Design review of a minibinder against a Thalassomonas Hpt domain-containing protein

The target is an Hpt domain-containing protein from Thalassomonas.

Target sequence: MLDLYMQQSRLYLDEISAAVTEDSQDKWQDRCHKMKGAAGSIGLKQLHAKLVVAEKFTEGQNQKRQLLTEILALNDSAVAAFKSWLEQL

Starting binder sequence: SELKELMREMVEYLKKIREAGHPEISEFYEFFLMSVFFRHQSGEDEEELEAELSERLEEFVEILEN

Structure prediction before any mutation:
């Protein structure tokens, strides 16, 4: 049902993942910034706050991969909560 | 709560808009509904959210009538 945010967030999250694999700080920062905007626009405060930190993060791939795992978990949890609420209507 | 009732009404209108052949309009308002849900969970003022929902519901009536 919520295709617009899901499509937009999937695109940015896939590119963040690619930035980790490519070891590209520029791509990491740019895509985290864009995902931060999407999360902020929809009101996902915890996800937005995590991305504020992640966007400025300059450590290595393993630490970035851990950050991405946390970002994915926050996004998945938010989407699941909304879908669960819709099913209860 | 009045907010919850307005959100239910929004869901019903989204269903009608989609059935009327306007899925792109429905997708836009689905994004808005998702935003209201998360803003409420984050503690945003219910009266402000209710006003925004009421305004969007009025837009639905205009769309369906035209």
């Amino acid at each position: 049902m919520l295709d617009l945010y899901m499509q937009q967030s999937r695109l940015y999250l896939d590119e963040i993942s690619a930035a980790v694999t490519e070891d590209s700080q520029d791509k990491w920062q740019d895509r985290c910034h864009k995902m931060k905007g999407a999360a902020g626009s929809i009101g996902l405060k915890q996800l937005h706050a995590k991305l504020v930190v992640a966007e400025k993060f300059t450590e290595g791939q393993n630490q970035k991969r851990q950050l991405l795992t946390e970002i994915l978990a926050l996004n998945d949890s938010a989407v699941a909560a909304f879908k669960s609420w819709l099913e209860q209507l | 709560s009045e907010l919850k009732e307005l959100m239910r009404e929004m869901v019903e209108y989204l269903k009608k808009i989609r059935e009327a052949g306007h899925p792109e309009i429905s997708e836009f308002y689905e994004f808005f509904l998702m935003s209201v849900f998360f803003r409420h969970q984050s503690g945003e003022d219910e009266e402000e959210l209710e006003a925004e929902l009421s305004e969007r519901l009025e837009e639905f009536v205009e769309i369906l009538e035209n």

All structures and outcomes here come from computed predictions, not from measurements.

The first variant takes the starting binder as its template and changes E to D at position 27, in helix 2. The model says this leaves the interface about as strong as before. Binder E27 sits near the like charge of target D3, while the shorter D27 has no lasting contact with the target. Any relief from repulsion seems too small to matter, and the template keeps E27.

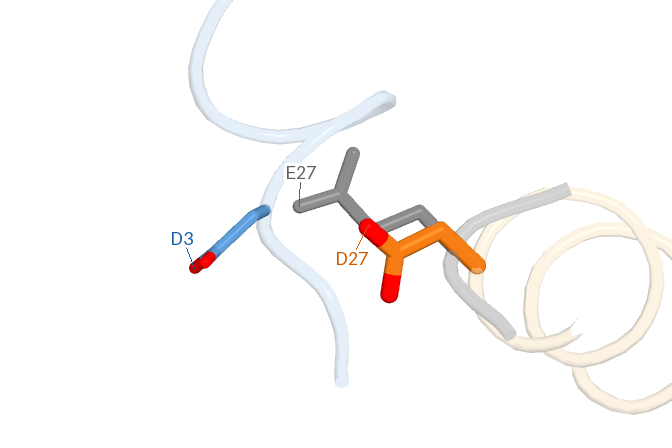
E to D at position 27 beside target D3, with the old side chain in gray, the new in orange and target residues in blue. Each close-up shows one of several predicted models, with close polar atoms joined by dashes; the text goes by what most predictions agree on, which may be fewer bonds.

The next variant changes M to K at position 7, in helix 1. There is reason to expect weaker binding. Binder M7 rests against target W85, and with lysine there the binder can no longer be placed reliably. A charged tip is probably a poor substitute for methionine on this aromatic surface. M7 stays.

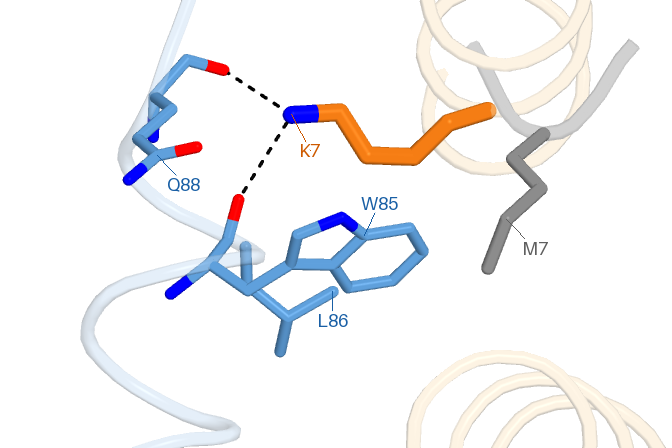
M to K at position 7, with target W85, L86 and Q88.

Two helix 2 edits come together, S to D at position 35 and F to L at position 37. The predicted outcome is a large loss of binding. In the template, S35 touches target I42 and F37 lies against target A81, F82 and W85; the variant has no dependable docking. A charge beside isoleucine, the loss of the ring, or both could be responsible. Neither edit is kept.

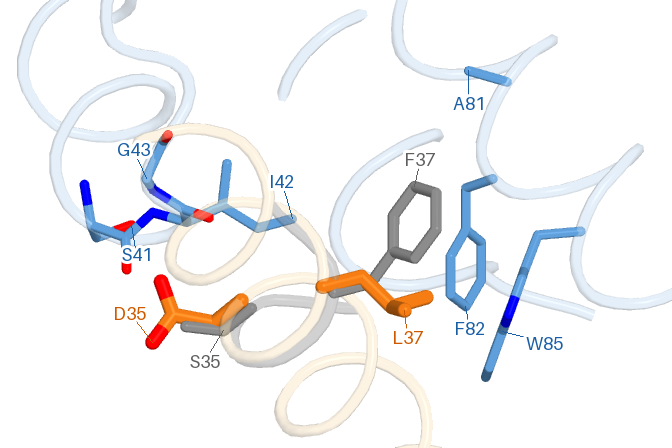
S to D at position 35 and F to L at position 37, laid onto the template's pose, with target I42, A81, F82 and W85.

Another variant pairs R to H at position 8, in helix 1, with S to T at position 35. In the model, the interface holds about level. Binder residue 8 only grazes target L89 in either form, and T35 meets target I42 as serine does. The extra methyl group brings no evident benefit, and the template is unchanged.

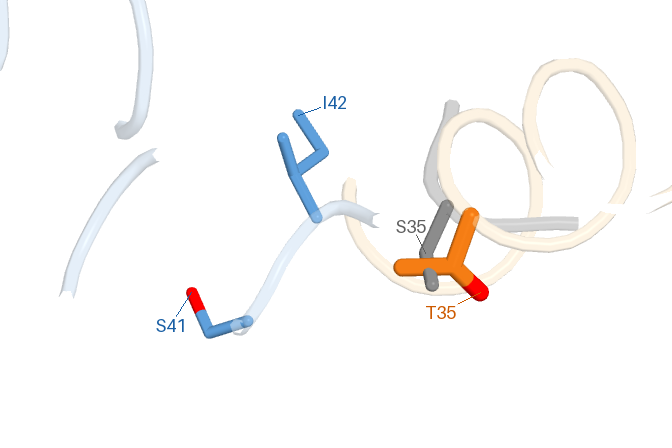
S to T at position 35, with target S41 and I42.

Changing F to T at position 38, in helix 2, is expected to make binding weaker. Binder F38 fits against target I42, L44, A78 and F82, whereas the T38 variant has no clear placement. A short, partly polar side chain probably cannot cover this broad hydrophobic patch. The template keeps F38.

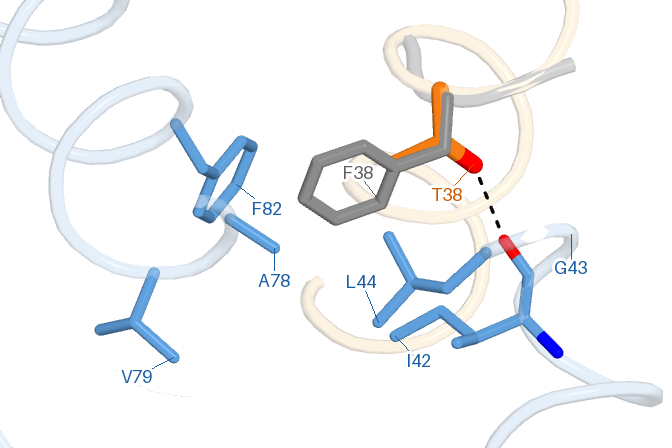
F to T at position 38, with target I42, L44, A78 and F82.

For M to L at position 34 together with F to R at position 38, the computed outcome is a large loss of binding. Binder M34, a turn from F38 on helix 2, reaches target L2, Y5, I42 and F82. With both replaced, the binding arrangement becomes uncertain. Arginine would bring charge into a nonpolar patch, and branched leucine may fit less well than flexible methionine, but their effects cannot be separated. Both edits are dropped.

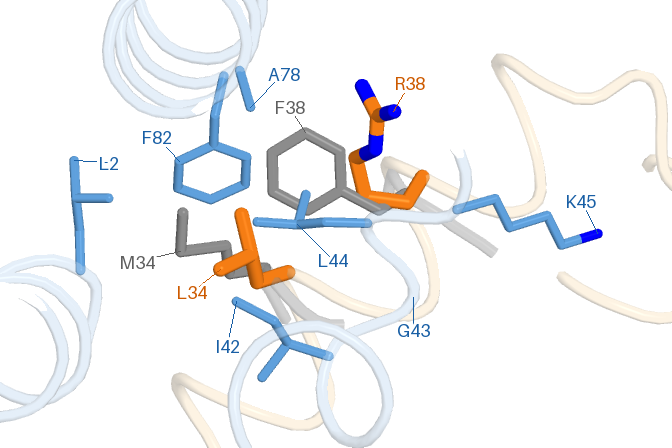
M to L at position 34 and F to R at position 38, with target L2, I42, L44, A78 and F82.

The next variant combines E to L at position 27 with F to M at position 38. The model says the pair weakens the interface, and it gives no trustworthy placement. Leucine removes the like charge near target D3 and methionine keeps position 38 hydrophobic, yet that is not enough. The patch around target I42 and L44 may prefer a flat ring, though L27 could share the blame. The template stands.

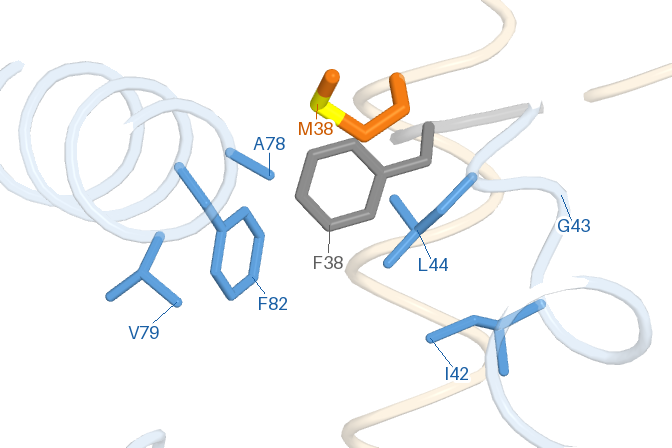
F to M at position 38, with target I42, L44, A78 and F82.

With S to W at position 35, there is reason to expect binding that is neither stronger nor weaker. Tryptophan contacts target I42, just as serine does, and finds no other partner. That so much bulk changes so little suggests a position on the open rim of the interface. S35 stays.

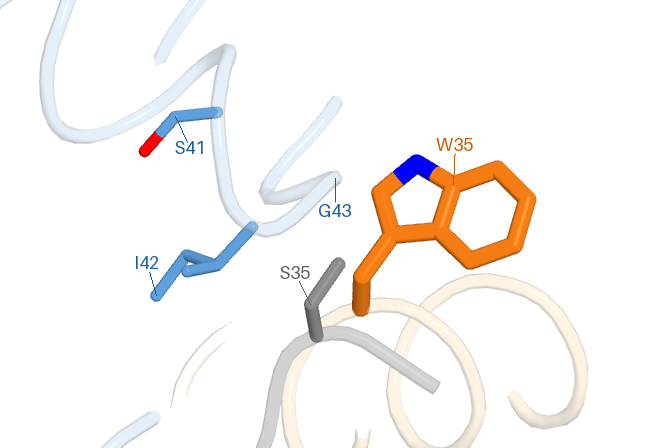
S to W at position 35, with target S41, I42 and G43.

The predicted outcome of F to P at position 38 with S to A at position 42 is a large loss of binding. In the template, F38 covers the hydrophobic patch and S42, at the end of helix 2, touches target K45. The variant cannot be docked with confidence. Proline both removes the ring and tends to break a helix, which makes it the likelier cause, although it is not tested alone. Neither edit is kept.

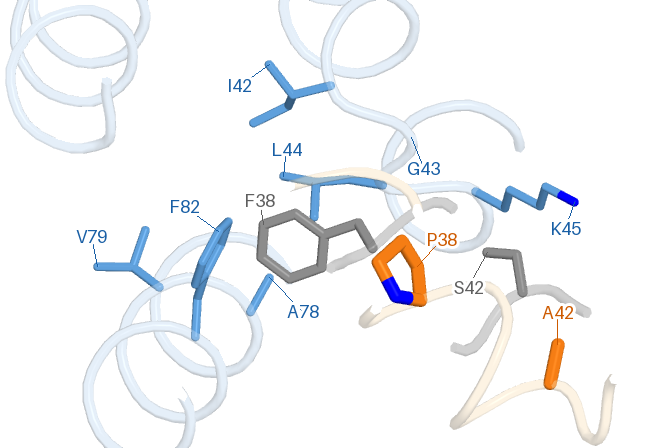
F to P at position 38 and S to A at position 42, with target I42, L44, K45, A78 and F82.

Next come L to R at position 3, in helix 1, and F to L at position 31, in helix 2. The model says they strengthen the interface. Binder residue 3 makes no regular target contact in either form. Binder F31 touches target L4, Y5 and I42, and L31 retains L4 and I42 while giving up Y5. A smaller side chain may let the helix settle better, but the contacts do not show which edit helps. This variant becomes the template.

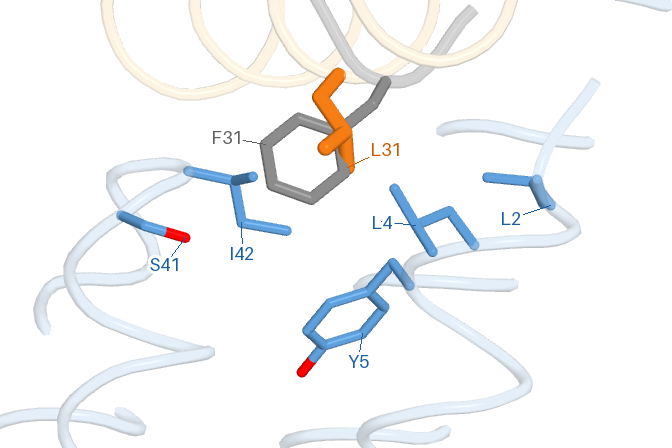
F to L at position 31, with target L4, Y5 and I42.

On that template, S to D at position 42 is expected to make binding stronger. Binder S42 lies against target K45, while D42 only brushes target G43 and K45. Elsewhere, binder R18 gains a salt bridge with target D3. The benefit may come from that bridge or from a looser attraction between the aspartate and K45, since opposite charges need not touch to attract. The edit joins the template.

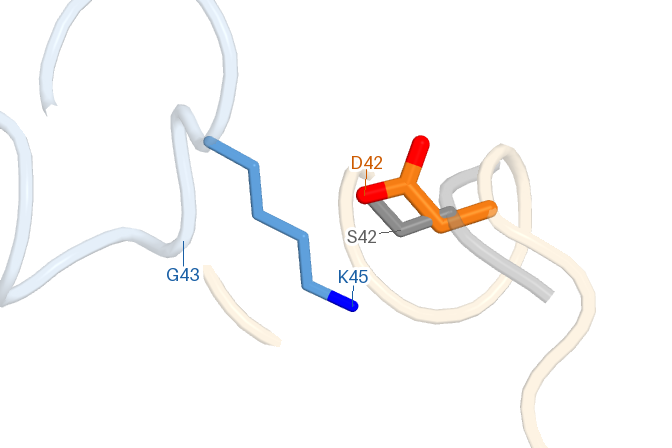
S to D at position 42, with target G43 and K45.

For E to K at position 27 with L to S at position 31, the modelled outcome is a large loss of binding. Binder E27 now rests on target L4, and K27 does too. S31, however, only skims target L4 and I42, which leucine contacts firmly. Binder V11 loses target W85, while binder F38 gains target F82. A polar hydroxyl facing nonpolar residues is a plausible cost, and the charge reversal may add to it. Both edits are dropped.

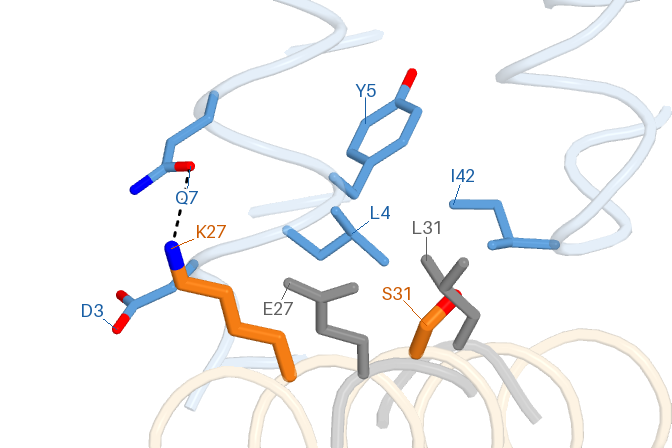
E to K at position 27 and L to S at position 31, with target D3, L4, Y5 and I42.

Another variant combines Y to L at position 13, in helix 1, with L to A at position 31. The model says the interface grows stronger. Binder residue 13 has no consistent target contact either way, and A31 trades leucine's packing on target L4 and I42 for a light touch on S41 and I42. Binder V11 and L14 gain target L2, and binder K15 gains target M1. Meanwhile binder L14 and E30 lose M1, and binder L33 loses target F82. A small nonpolar residue at 31 may let the target's N-terminus lie better along helix 1, though L13 could also contribute from within the binder. Both edits enter the template.

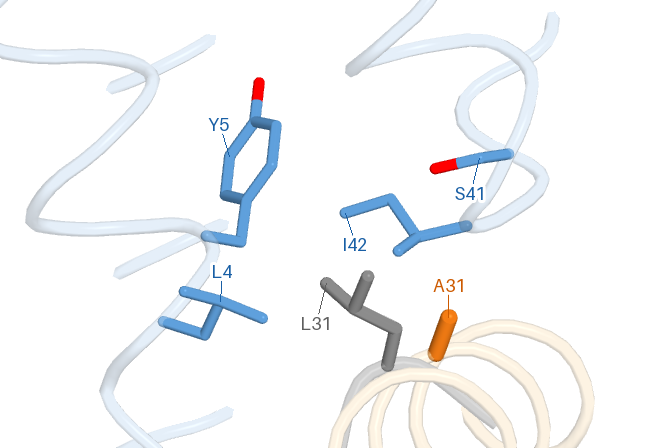
L to A at position 31, with target L4, Y5, S41 and I42.

With E to D at position 27 and E to H at position 30, both in helix 2, there is reason to expect much weaker binding. Binder E30 lies against target L2 and L4 and hydrogen bonds to the backbone of target D3 and L4. H30 instead hydrogen bonds to D3 and touches D3 and F82, while binder residue 27 shifts from target L4 to L2. Binder V11 and L14 lose L2, and V11 loses target W85; new contacts farther along helix 2 do not compensate. A carboxylate suits the exposed backbone NH groups at the start of a helix, so E30 may be anchoring this part of the target. The template is unchanged.

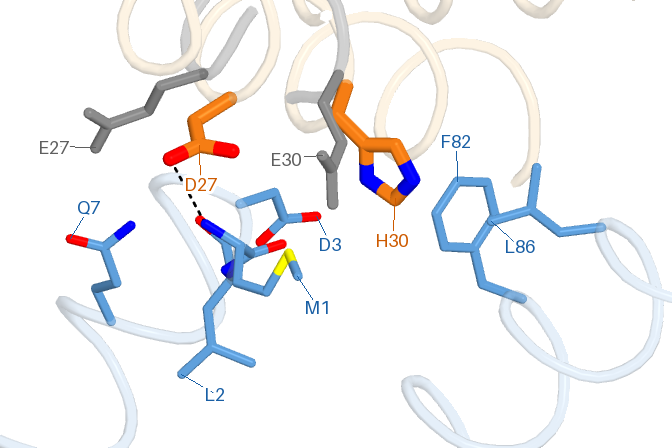
E to D at position 27 and E to H at position 30, with the old binder laid onto the new pose and target L2, D3 and F82 drawn.

The predicted outcome of M to K at position 7 with E to H at position 30 is a large loss of binding. K7 gives up methionine's contact with target W85, and H30 touches target D3 and F82 without glutamate's backbone hydrogen bonds. Helix 1 again loses its V11 and L14 contacts with target L2, and binder M10, L14 and I17 now meet target W85, L86 and M1 respectively. K7 is unfavorable alone on the starting binder, so both edits may contribute. Neither is kept.

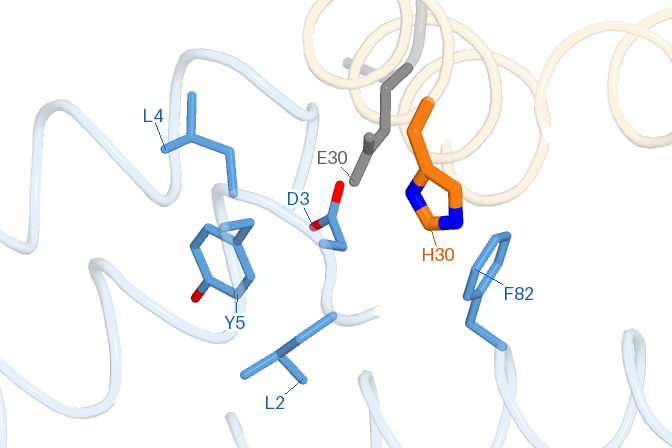
E to H at position 30, with target L2, D3, L4 and F82.

The next variant changes I to V at position 25, in helix 2. The model says this weakens the interface. Neither side chain keeps contact with the target, so the effect appears indirect. Binder V11 and L14 lose target L2, and binder E30 loses its hydrogen bond to the backbone of target L4. Instead, L14 and E30 meet target M1, and binder M34 meets L2. The smaller valine may alter the binder's own packing enough to reseat the target's N-terminus. I25 stays.

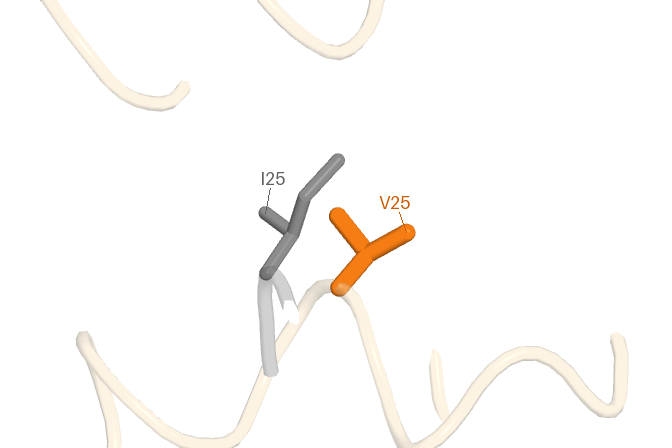
I to V at position 25, with no target residue near enough to draw.

Changing S to P at position 35 is expected to make binding much weaker. Serine touches target I42, but the proline variant has no reliable bound arrangement. Since threonine and tryptophan are tolerated here on the starting binder, size is an unlikely cause. Proline lacks the backbone NH that a helix needs, and probably distorts the stretch carrying binder M34, F37 and F38. The template keeps S35.

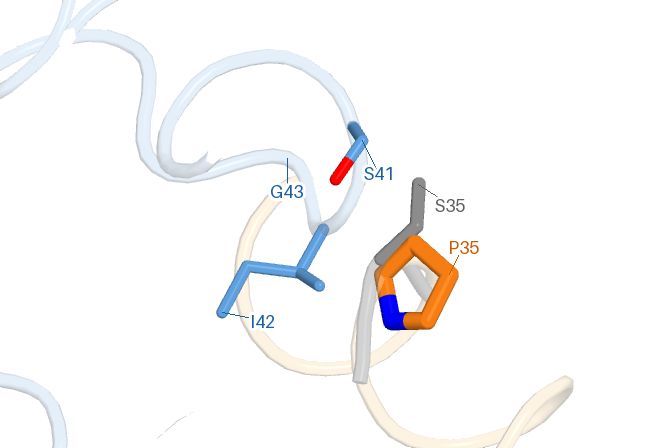
S to P at position 35, with target S41, I42 and G43.

For M to L at position 10, in helix 1, the computed outcome is a loss of binding. Neither residue steadily engages the target. Even so, binder V11 and L14 lose target L2 and binder K15 loses target M1, which moves against binder L14, E30 and L33. This resembles the shift seen with V25, and suggests that the binder's internal packing shapes the seat for L2. The edit is dropped.

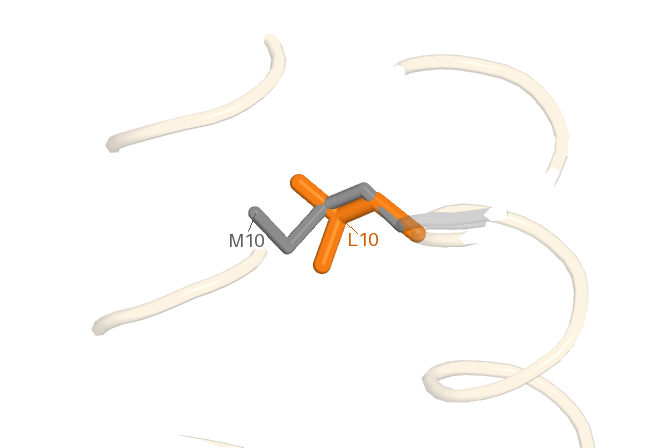
M to L at position 10, with no target residue near enough to draw.

The best design overall is the template carrying L to R at position 3, Y to L at position 13, F to A at position 31 and S to D at position 42. It is predicted to bind far better than the starting binder, and its interface is modelled with confidence.

Final binder sequence: SERKELMREMVELLKKIREAGHPEISEFYEAFLMSVFFRHQDGEDEEELEAELSERLEEFVEILEN

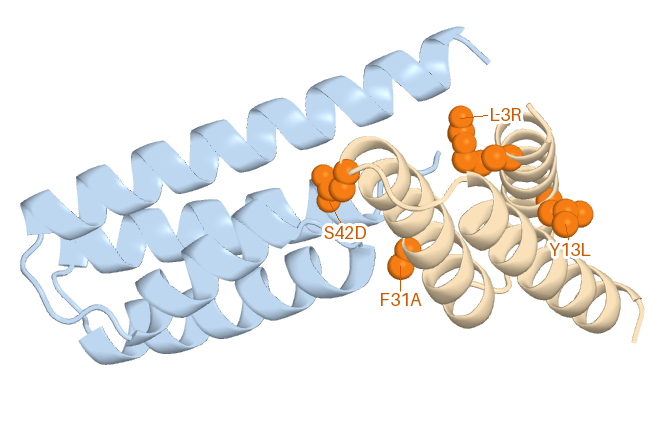
The whole final complex, with the target in pale blue, the binder in pale orange and side chains that differ from the start as orange spheres.

The predictions favor a hydrophobic center on binder helix 2: M34 against target Y5, M6, I42 and F82, F37 against target A81, F82 and W85, and F38 against target I42, L44 and A78. The case for a large nonpolar ring is clearest at 38, since 34 and 37 are only ever edited alongside other positions. On helix 1, they favor nonpolar M7, V11 and L14, which between them cover target W85, L89 and L2.

Around that center, the predictions favor glutamate at binder position 30, bonded to the backbone of target D3 and L4. They also favor acidic residues near target K45, with aspartate at binder position 42, although the salt bridge in the final design comes from binder E44 in the adjoining loop. Position 31 appears to suit a small nonpolar side chain, on evidence from paired edits only, and position 35 accepts serine, threonine or tryptophan. They argue against proline in helix 2, against polar or charged replacements at 7 and 38, and against even conservative edits to binder M10 and I25, which seem to support the interface from behind.